The target was the ATP-dependent protease subunit HslV from Syntrophomonas wolfei subsp. wolfei.

Target sequence: MFQATTIIAVRKGQQTAIAGDGQVTLGQNTIMKQNATKIRRLYEGKVIAGFAGAVADAFTLFAKFEEKLKQAGGNLSKAAVEIAREWRSDRILRRLEALLIVADAEKIFIVSGSGELIEPDDGIAAIGSGGAYALAAARALNAFSELNAREIAVESLKIASGICVYTNEQISVEVIEK

Starting minibinder sequence: SPEAEGLTLEEFVDRSTNAVMRAFEEVHQRFLAENRGDDSPEYRRVLEDLSPEGLARKRRFARRSFRAIYAAQ

Co-folded model of the target and the binder:
């Protein structure tokens, strides 16, 4: 059984961060499934994507999303709409039980295989098994602390990891500064 | 910020902890409802986590975490 994955994205001020817990997947896929596989910088570093689901599916979705991003000239909203549309209509992709978070300096989207596209109202989004805990923590830290987006993303995952016993506290994070 | 919102440290910690614990309980209660009658190790772990002792342990962890974050600012 693959280990649980939690991804959180936070946009605050001039900073956008995506962080994920860094469980090492056992077996032959350990080398190919490092934290870079779950979170990747795309489009010359201007976009960060995070993935929750089977690691083999991450490769396909990241590649297709980067393709849409290139076709959209870096327009995150347009690329997100297009990947959601393809994901829902493609016979192979639509069978994937996965979620994707994508972000640039201005926006965050969650995309699912059902074609749902969600832009969070407060610049905070989370997916995966510990997502609800991370989201609640991040919202509190955003509302009541002076932490920046990177710090909120990292601290919210640490809190979720200690509450959700299924994830380790190895955290990776990618940040975009305006 | 807590100061901008007029919150004391304890108000910040209490509100933040309650939000996280609410999310934790909701997810775990949903799991129990969807898996009623299943005697899996996971089901038993969720029951233990929702016990008074389990919830108290999780709440103490969350409170300590939020206090440490507040103090580091």
């Amino acid at each position: 059984m693959f280990q649980a994955t939690t991804i959180i994205a936070v946009r605050k001020g001039q900073q956008t961060a995506i962080a994920g817990d860094g469980q090492v997947t056992l077996g032959q896929n350990t080398i190919m499934k490092q934290n870079a596989t779950k979170i990747r910088r795309l489009y010359e570093g201007k976009v960060i994507a995070g993935f929750a689901g089977a690691v083999a599916d991450a490769f396909t979705l990241f590649a297709k999303f980067e393709e849409k991003l290139k076709q959209a000239g870096g327009n995150l909203s347009k690329a997100a709409v297009e990947i959601a549309r393809e994901w829902r209509s493609d016979r192979i992709l639509r069978r994937l039980e996965a979620l994707l978070i994508v972000a640039d300096a201005e926006k965050i989207f969650i995309v699912s295989g059902s074609g749902e596209l969600i832009e969070p109202d407060d610049g905070i989004a989370a997916i995966g098994s510990g997502g609800a805990y991370a989201l609640a923590a991040a919202r509190a830290l955003n509302a009541f602390s002076e932490l920046n987006a990177r710090e909120i993303a990292v601290e919210s995952l640490k809190i979720a990891s200690g509450i959700c016993v299924y994830t380790n506290e190895q955290i990776s994070v990618e940040v975009i500064e305006k | 910020s807590p100061e901008a919102e007029g919150l004391t440290l304890e108000e910040f910690v209490d509100r933040s902890t309650n939000a996280v614990m609410r999310a934790f309980e909701e997810v775990h209660q949903r799991f129990l409802a969807e898996n009623r009658g299943d005697d899996s190790p996971e089901y038993r772990r969720v029951l233990e986590d929702l016990s008074p002792e389990g919830l108290a342990r999780k709440r103490r962890f969350a409170r300590r975490s939020f206090r440490a974050i507040y103090a580091a600012q």

All structures here were computed rather than measured, so every effect on binding is a prediction.

## Round 1: S1→P

Modeling of S1→P predicted improved binding over the starting design. In the binder's N-terminal loop, S1 had only grazed the target's A143 and S145. Proline rested against A143, and the binder's R15, in helix 1, gained contact with the target's F144. A rigid, nonpolar ring may suit the methyl group of A143, although so small a contact explained the gain only tentatively. This variant became the template, the best design so far and the basis for the next mutation.

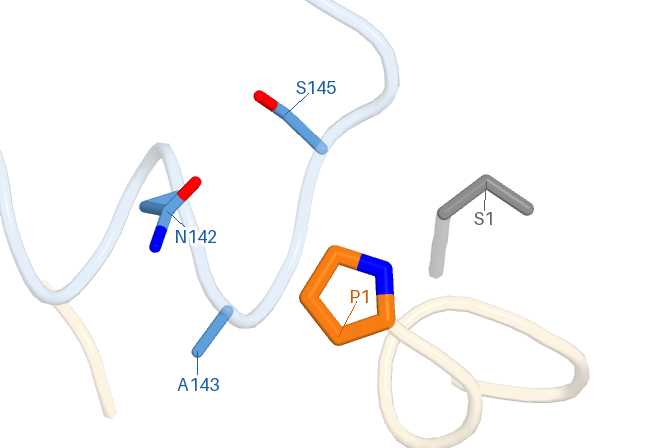
S1→P near target residues N142, A143 and S145, with the old binder laid onto the new pose, the old side chain gray, the new one orange and target residues blue. These views use one predicted model apiece and draw its polar contacts as dashes; the text follows the consensus of the predictions, so the two can differ.

## Round 2: A62→L

The binder was altered by A62→L, and its predicted grip on the target tightened. A62, in helix 3, had made no lasting contact, whereas leucine just reached the target's I159 and I163. The binder's F61 also gained contact with I163. Meanwhile, its K58 lost a hydrogen bond to the I163 backbone and its S65 lost contact with I159. Extra nonpolar coverage of the two isoleucines apparently outweighed those losses. L62 was carried forward.

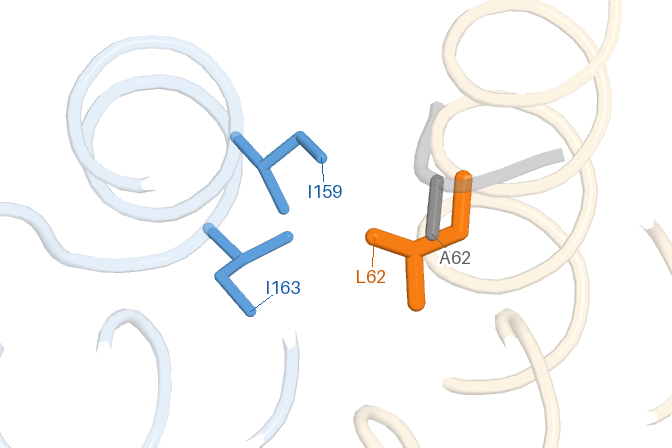
A62→L beside target residues I159 and I163.

## Round 3: F61→Y

As far as predicted binding went, F61→Y was about neutral. F61, in helix 3, lay against the target's I159, G162 and I163. Tyrosine kept these contacts and added hydrogen bonds to the backbone of the target's K158 and I159. A hydroxyl gives up bonds to water when it binds protein, which may be why the new bonds brought no net benefit. The template kept F61.

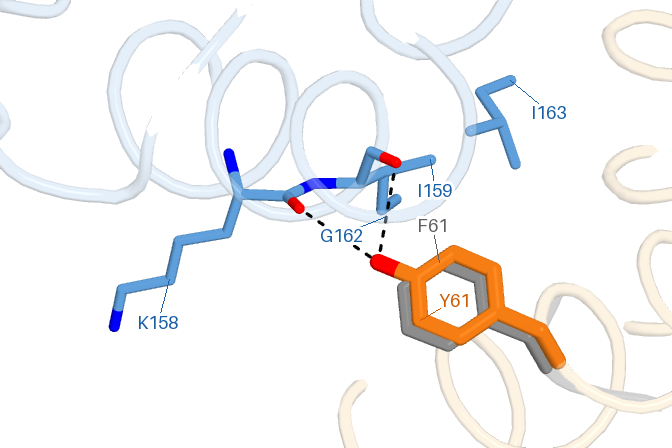
F61→Y with target residues K158, I159, G162 and I163.

## Round 4: A4→H

The A4→H variant was expected to bind about as strongly as the template. A4, in the N-terminal loop, touched the target's F144, while the larger, more polar histidine found no consistent partner. The small alanine contact therefore seemed dispensable. The mutation was not adopted.

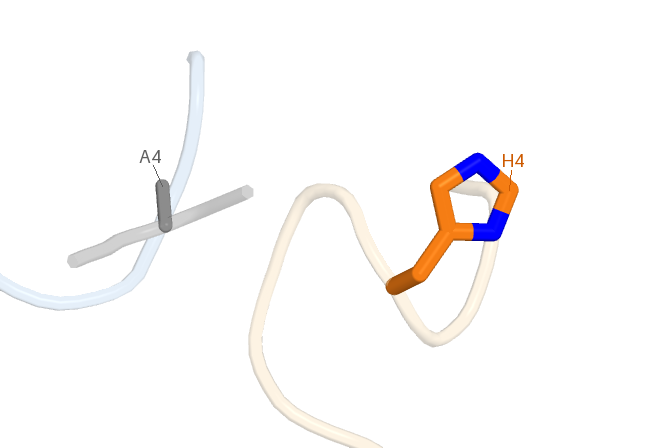
A4→H, with the old binder laid onto the new pose and no target residue close enough to be drawn.

## Round 5: P1→S

The computed result for P1→S was essentially unaltered binding. In this comparison proline only brushed the target's S145 and E146, and serine made no persistent contact. This reversal of round 1, now with L62 present, suggested that any advantage of proline was marginal or depended on the rest of the binder. P1 stayed in the template.

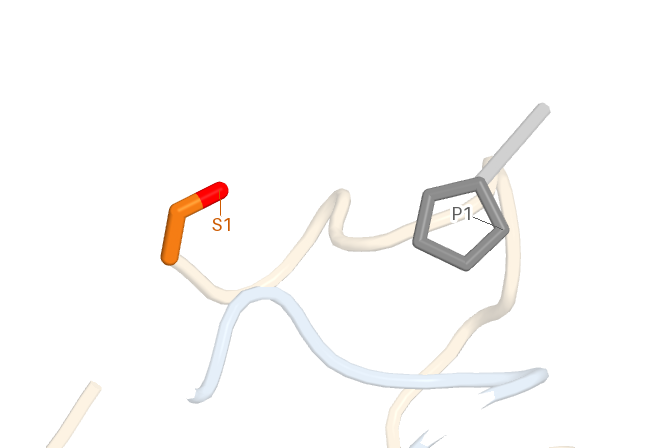
P1→S, with the old binder laid onto the new pose and no target residue near enough to show.

## Round 6: R15→N

With R15→N, the binder's modeled hold on the target loosened greatly. R15 reached from helix 1 to the target's F144, a contact the shorter asparagine lost. The binder's L62 settled more firmly against the target's I163, but this did not compensate. Arginine can lay both its aliphatic stem and its flat, charged tip against an aromatic ring, and losing that reach probably accounted for the decline. R15 was retained.

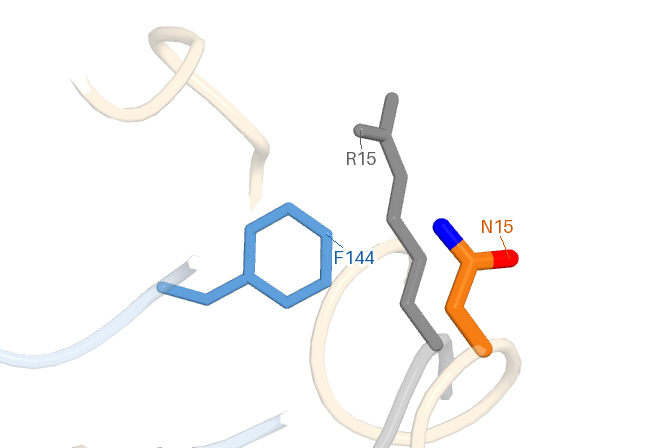
R15→N next to target residue F144.

## Round 7: I69→H

For predicted binding, I69→H was strongly detrimental. I69, in helix 3, fitted against the target's L141 and E155. Histidine touched both and even formed a hydrogen bond to E155, so the contacts alone did not explain the result. Plausibly, a flat, polar ring suited the surface of L141 much less well than a branched hydrocarbon did. The template kept I69.

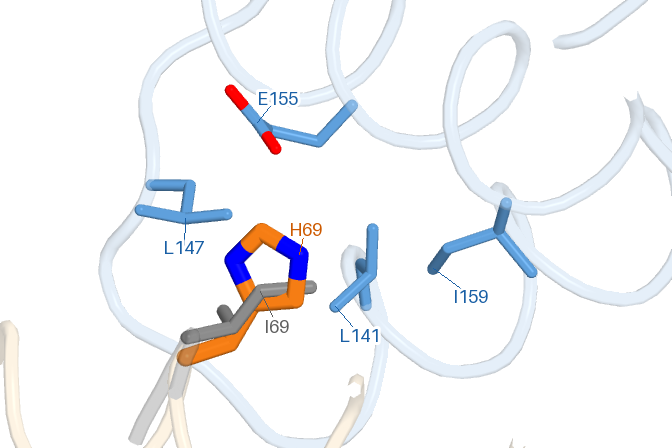
I69→H among target residues L141, L147, E155 and I159.

## Round 8: F66→E

The F66→E variant was predicted to bind far more weakly than the template. From helix 3, F66 covered a hydrophobic patch formed by the target's A137, L141 and I159. With glutamate, the binder could not be placed on the target reliably, so its new contacts were unknown. Removing the ring and bringing a charge to a nonpolar surface was the likely cause. F66 remained.

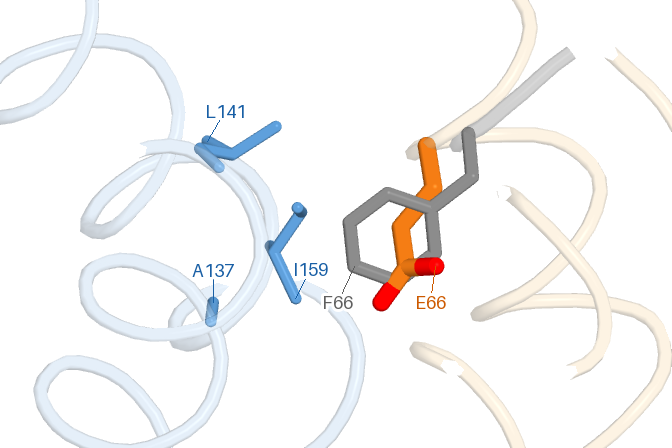
F66→E with target residues A137, L141 and I159, the variant laid onto the earlier design's pose.

## Round 9: F12→K

Modeling of F12→K indicated improved binding. F12, in helix 1, had contacted the target's L141 and F144, and lysine kept only F144. Elsewhere, the binder's E3 met the target's A143, L62 pressed against I163, and Y70 formed a hydrogen bond to the backbone of A140. A flexible lysine can run its hydrocarbon stem along a ring while leaving its charge in water. It may also have let the binder seat differently, but no single contact clearly explained the gain. The K12 variant became the template.

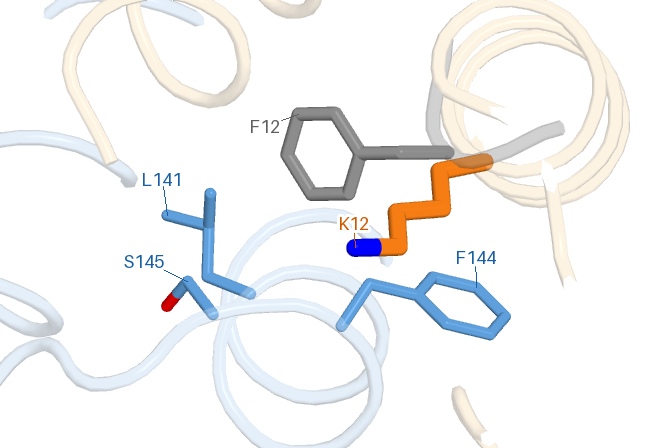
F12→K near target residues L141, F144 and S145.

## Round 10: Y70→I

After Y70→I, the predicted grip stayed much as it was. Y70, in helix 3, lay against the target's L141, F144 and S145 and hydrogen-bonded to the A140 backbone. Isoleucine kept only a glancing contact with F144, while the binder's I69 gained the target's L147. Either this offset the losses, or the tyrosine contributed less than its contacts implied. The template kept Y70.

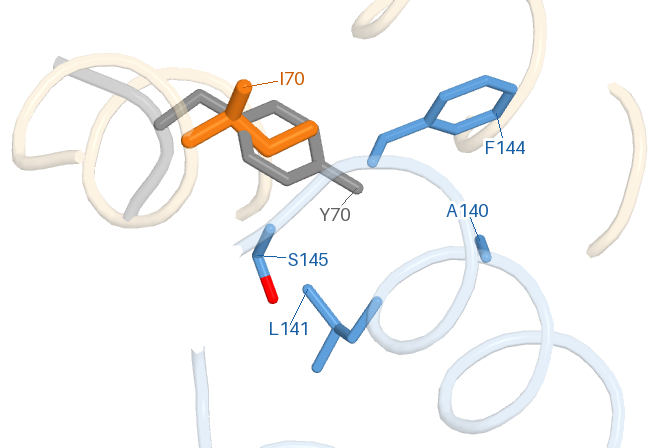
Y70→I with target residues A140, L141, F144 and S145.

## Round 11: S16→G

In terms of computed binding, S16→G was about neutral. S16, in helix 1, skimmed the target's A140 and F144, and glycine skimmed only A140. The binder also lost E3's contact with the target's A143 and Y70's hydrogen bond to A140. Both had appeared in round 9, and their harmless loss argued against crediting them with that improvement. S16 was retained.

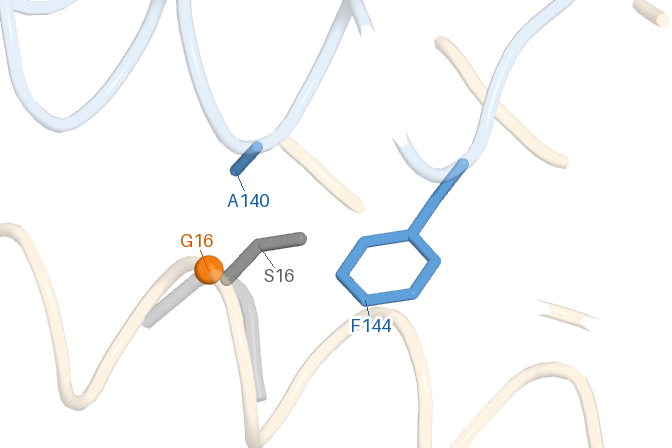
S16→G beside target residues A140 and F144.

## Round 12: Q73→D

The Q73→D variant was modeled as binding roughly as well as the template. Q73, the binder's last residue, touched the target's S145 and hydrogen-bonded to the backbone of E146. Aspartate preserved both interactions and added further contact with E146. A bond to the backbone need not depend on the target's side-chain charge, which may explain why an acid was tolerated beside a glutamate. Q73 stayed.

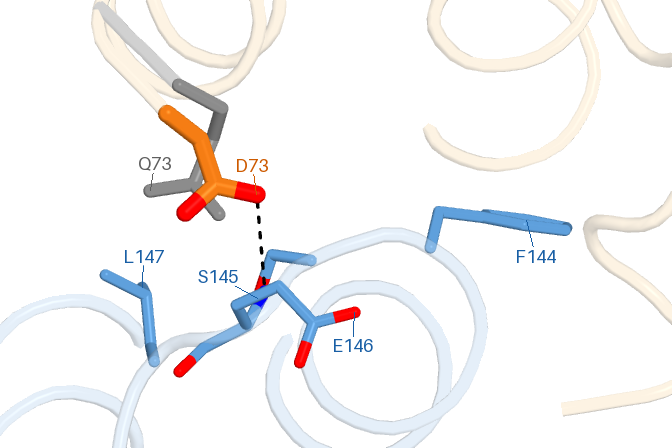
Q73→D with target residues F144, S145, E146 and L147.

## Round 13: A4→L

The prediction for A4→L was practically unchanged binding. Leucine touched the target's F144 as alanine had, while the binder's P1 lost contact with the target's A143. Together with round 4, this suggested that neither losing nor enlarging the contact at this loop position mattered much. The template kept A4.

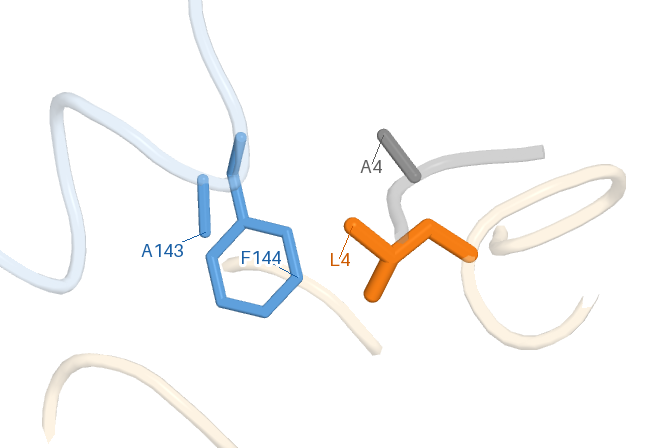
A4→L near target residues A143 and F144.

## Round 14: F61→I

When F61→I was introduced, the expected grip remained about the same. Isoleucine maintained contact with the target's G162 and I163 but no longer reached I159. Since phenylalanine, tyrosine and isoleucine performed alike, this helix 3 position appeared to be served by hydrophobic bulk over G162 and I163, whether aromatic or not. F61 was left in place.

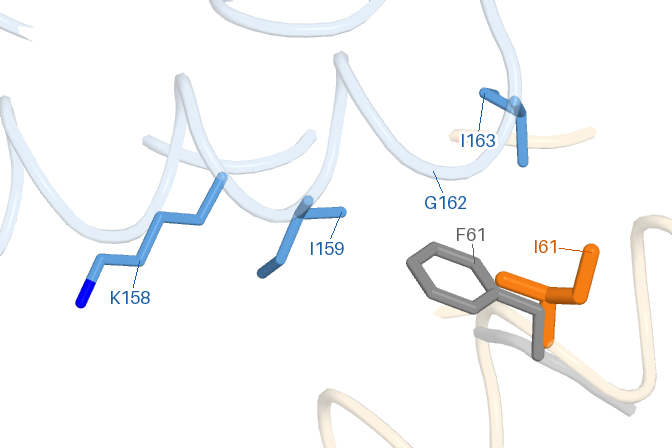
F61→I with target residues K158, I159, G162 and I163.

## Round 15: Y70→F

For modeled binding, Y70→F was close to neutral. Phenylalanine preserved the contacts with the target's L141, F144 and S145 but lacked the hydrogen bond to the A140 backbone. Because only the hydroxyl was removed, this was a cleaner test than round 10, and it again indicated that the bond added little. Y70 was retained.

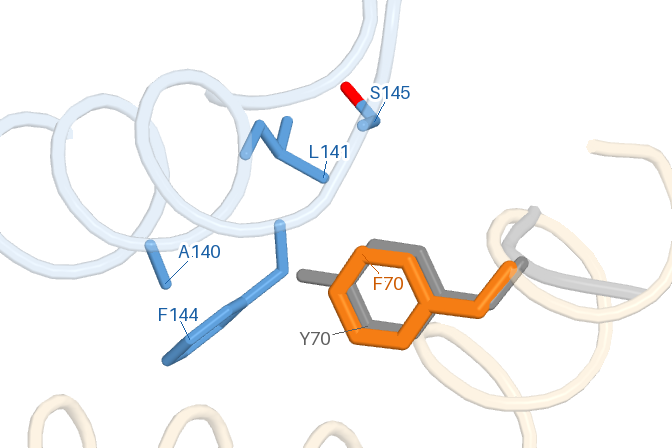
Y70→F among target residues A140, L141, F144 and S145.

## Round 16: H28→Y

The H28→Y variant was predicted to bind about as tightly as the template. H28, in helix 1, made only faint contact with the target's Y133. Tyrosine instead reached the target's M1, and the binder's K58 regained its hydrogen bond to the backbone of the target's I163. These interactions seemed too peripheral to shift the balance. The template kept H28.

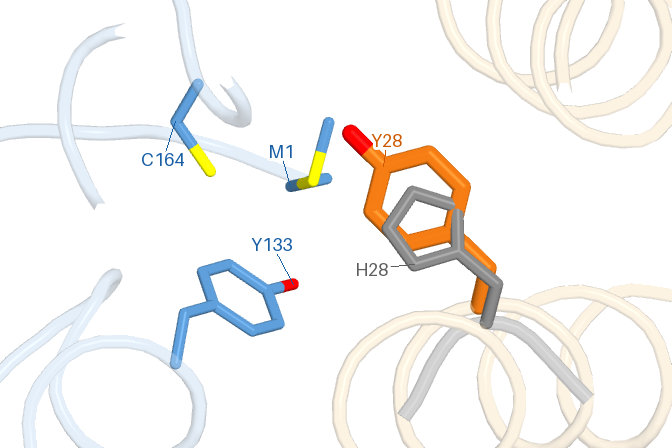
H28→Y with target residues M1, Y133 and C164.

## Round 17: Q29→E

Modeling of Q29→E showed no appreciable change in binding. Neither side chain at this helix 1 position engaged the target consistently, so the added charge presumably had little to attract or repel there. The binder's E3 again lost its contact with the target's A143 without evident cost. The mutation was not adopted.

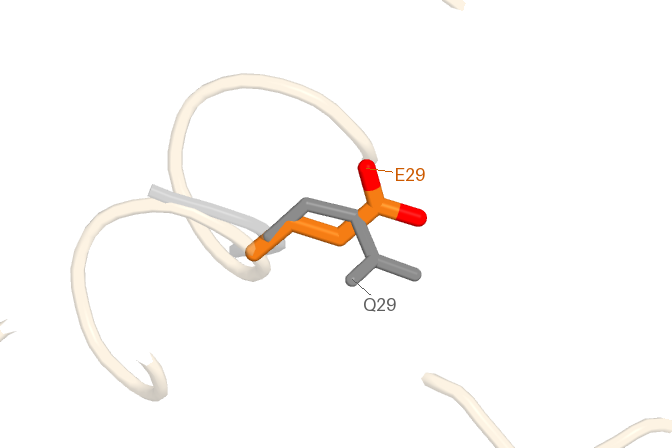
Q29→E, with no target residue close enough to be drawn.

## The resulting design

The best design was the template from round 9, carrying S1→P/F12→K/A62→L. It was predicted to bind far better than the starting design, and its interface was modeled with confidence.

Final sequence: PPEAEGLTLEEKVDRSTNAVMRAFEEVHQRFLAENRGDDSPEYRRVLEDLSPEGLARKRRFLRRSFRAIYAAQ

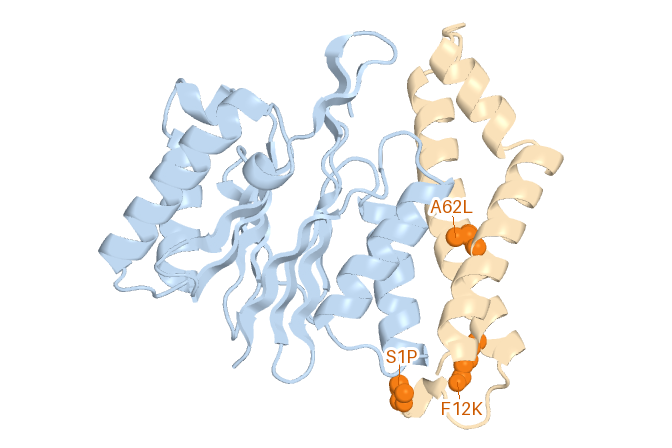
The whole final complex, with the target pale blue, the binder pale orange and the side chains that differ from the start shown as orange spheres.

## What the predictions favored

The predictions favored hydrophobic coverage of the target's helical surface at A137, L141, I159 and I163. The binder's F66 and I69 appeared central, with an aromatic ring at 66 and a branched nonpolar side chain at 69. Leucine was preferred to alanine at 62, and position 61 accepted either aromatic or aliphatic bulk. The binder's V20, A23, F24 and V27 extended the coverage over the target's A132, Y133 and A136, but were not tested.

Around the target's loop residue F144, the models favored long, positively charged side chains, with arginine at binder position 15 and lysine at 12. Binder positions 4, 16, 28, 29, 70 and 73 tolerated the mutations tried, and the preference for proline at 1 was uncertain.

The predictions argued against a charge at binder position 66, a polar ring at 69 and a short polar side chain at 15. They also gave little reason to pursue extra hydrogen bonds, least of all at the expense of a good nonpolar fit.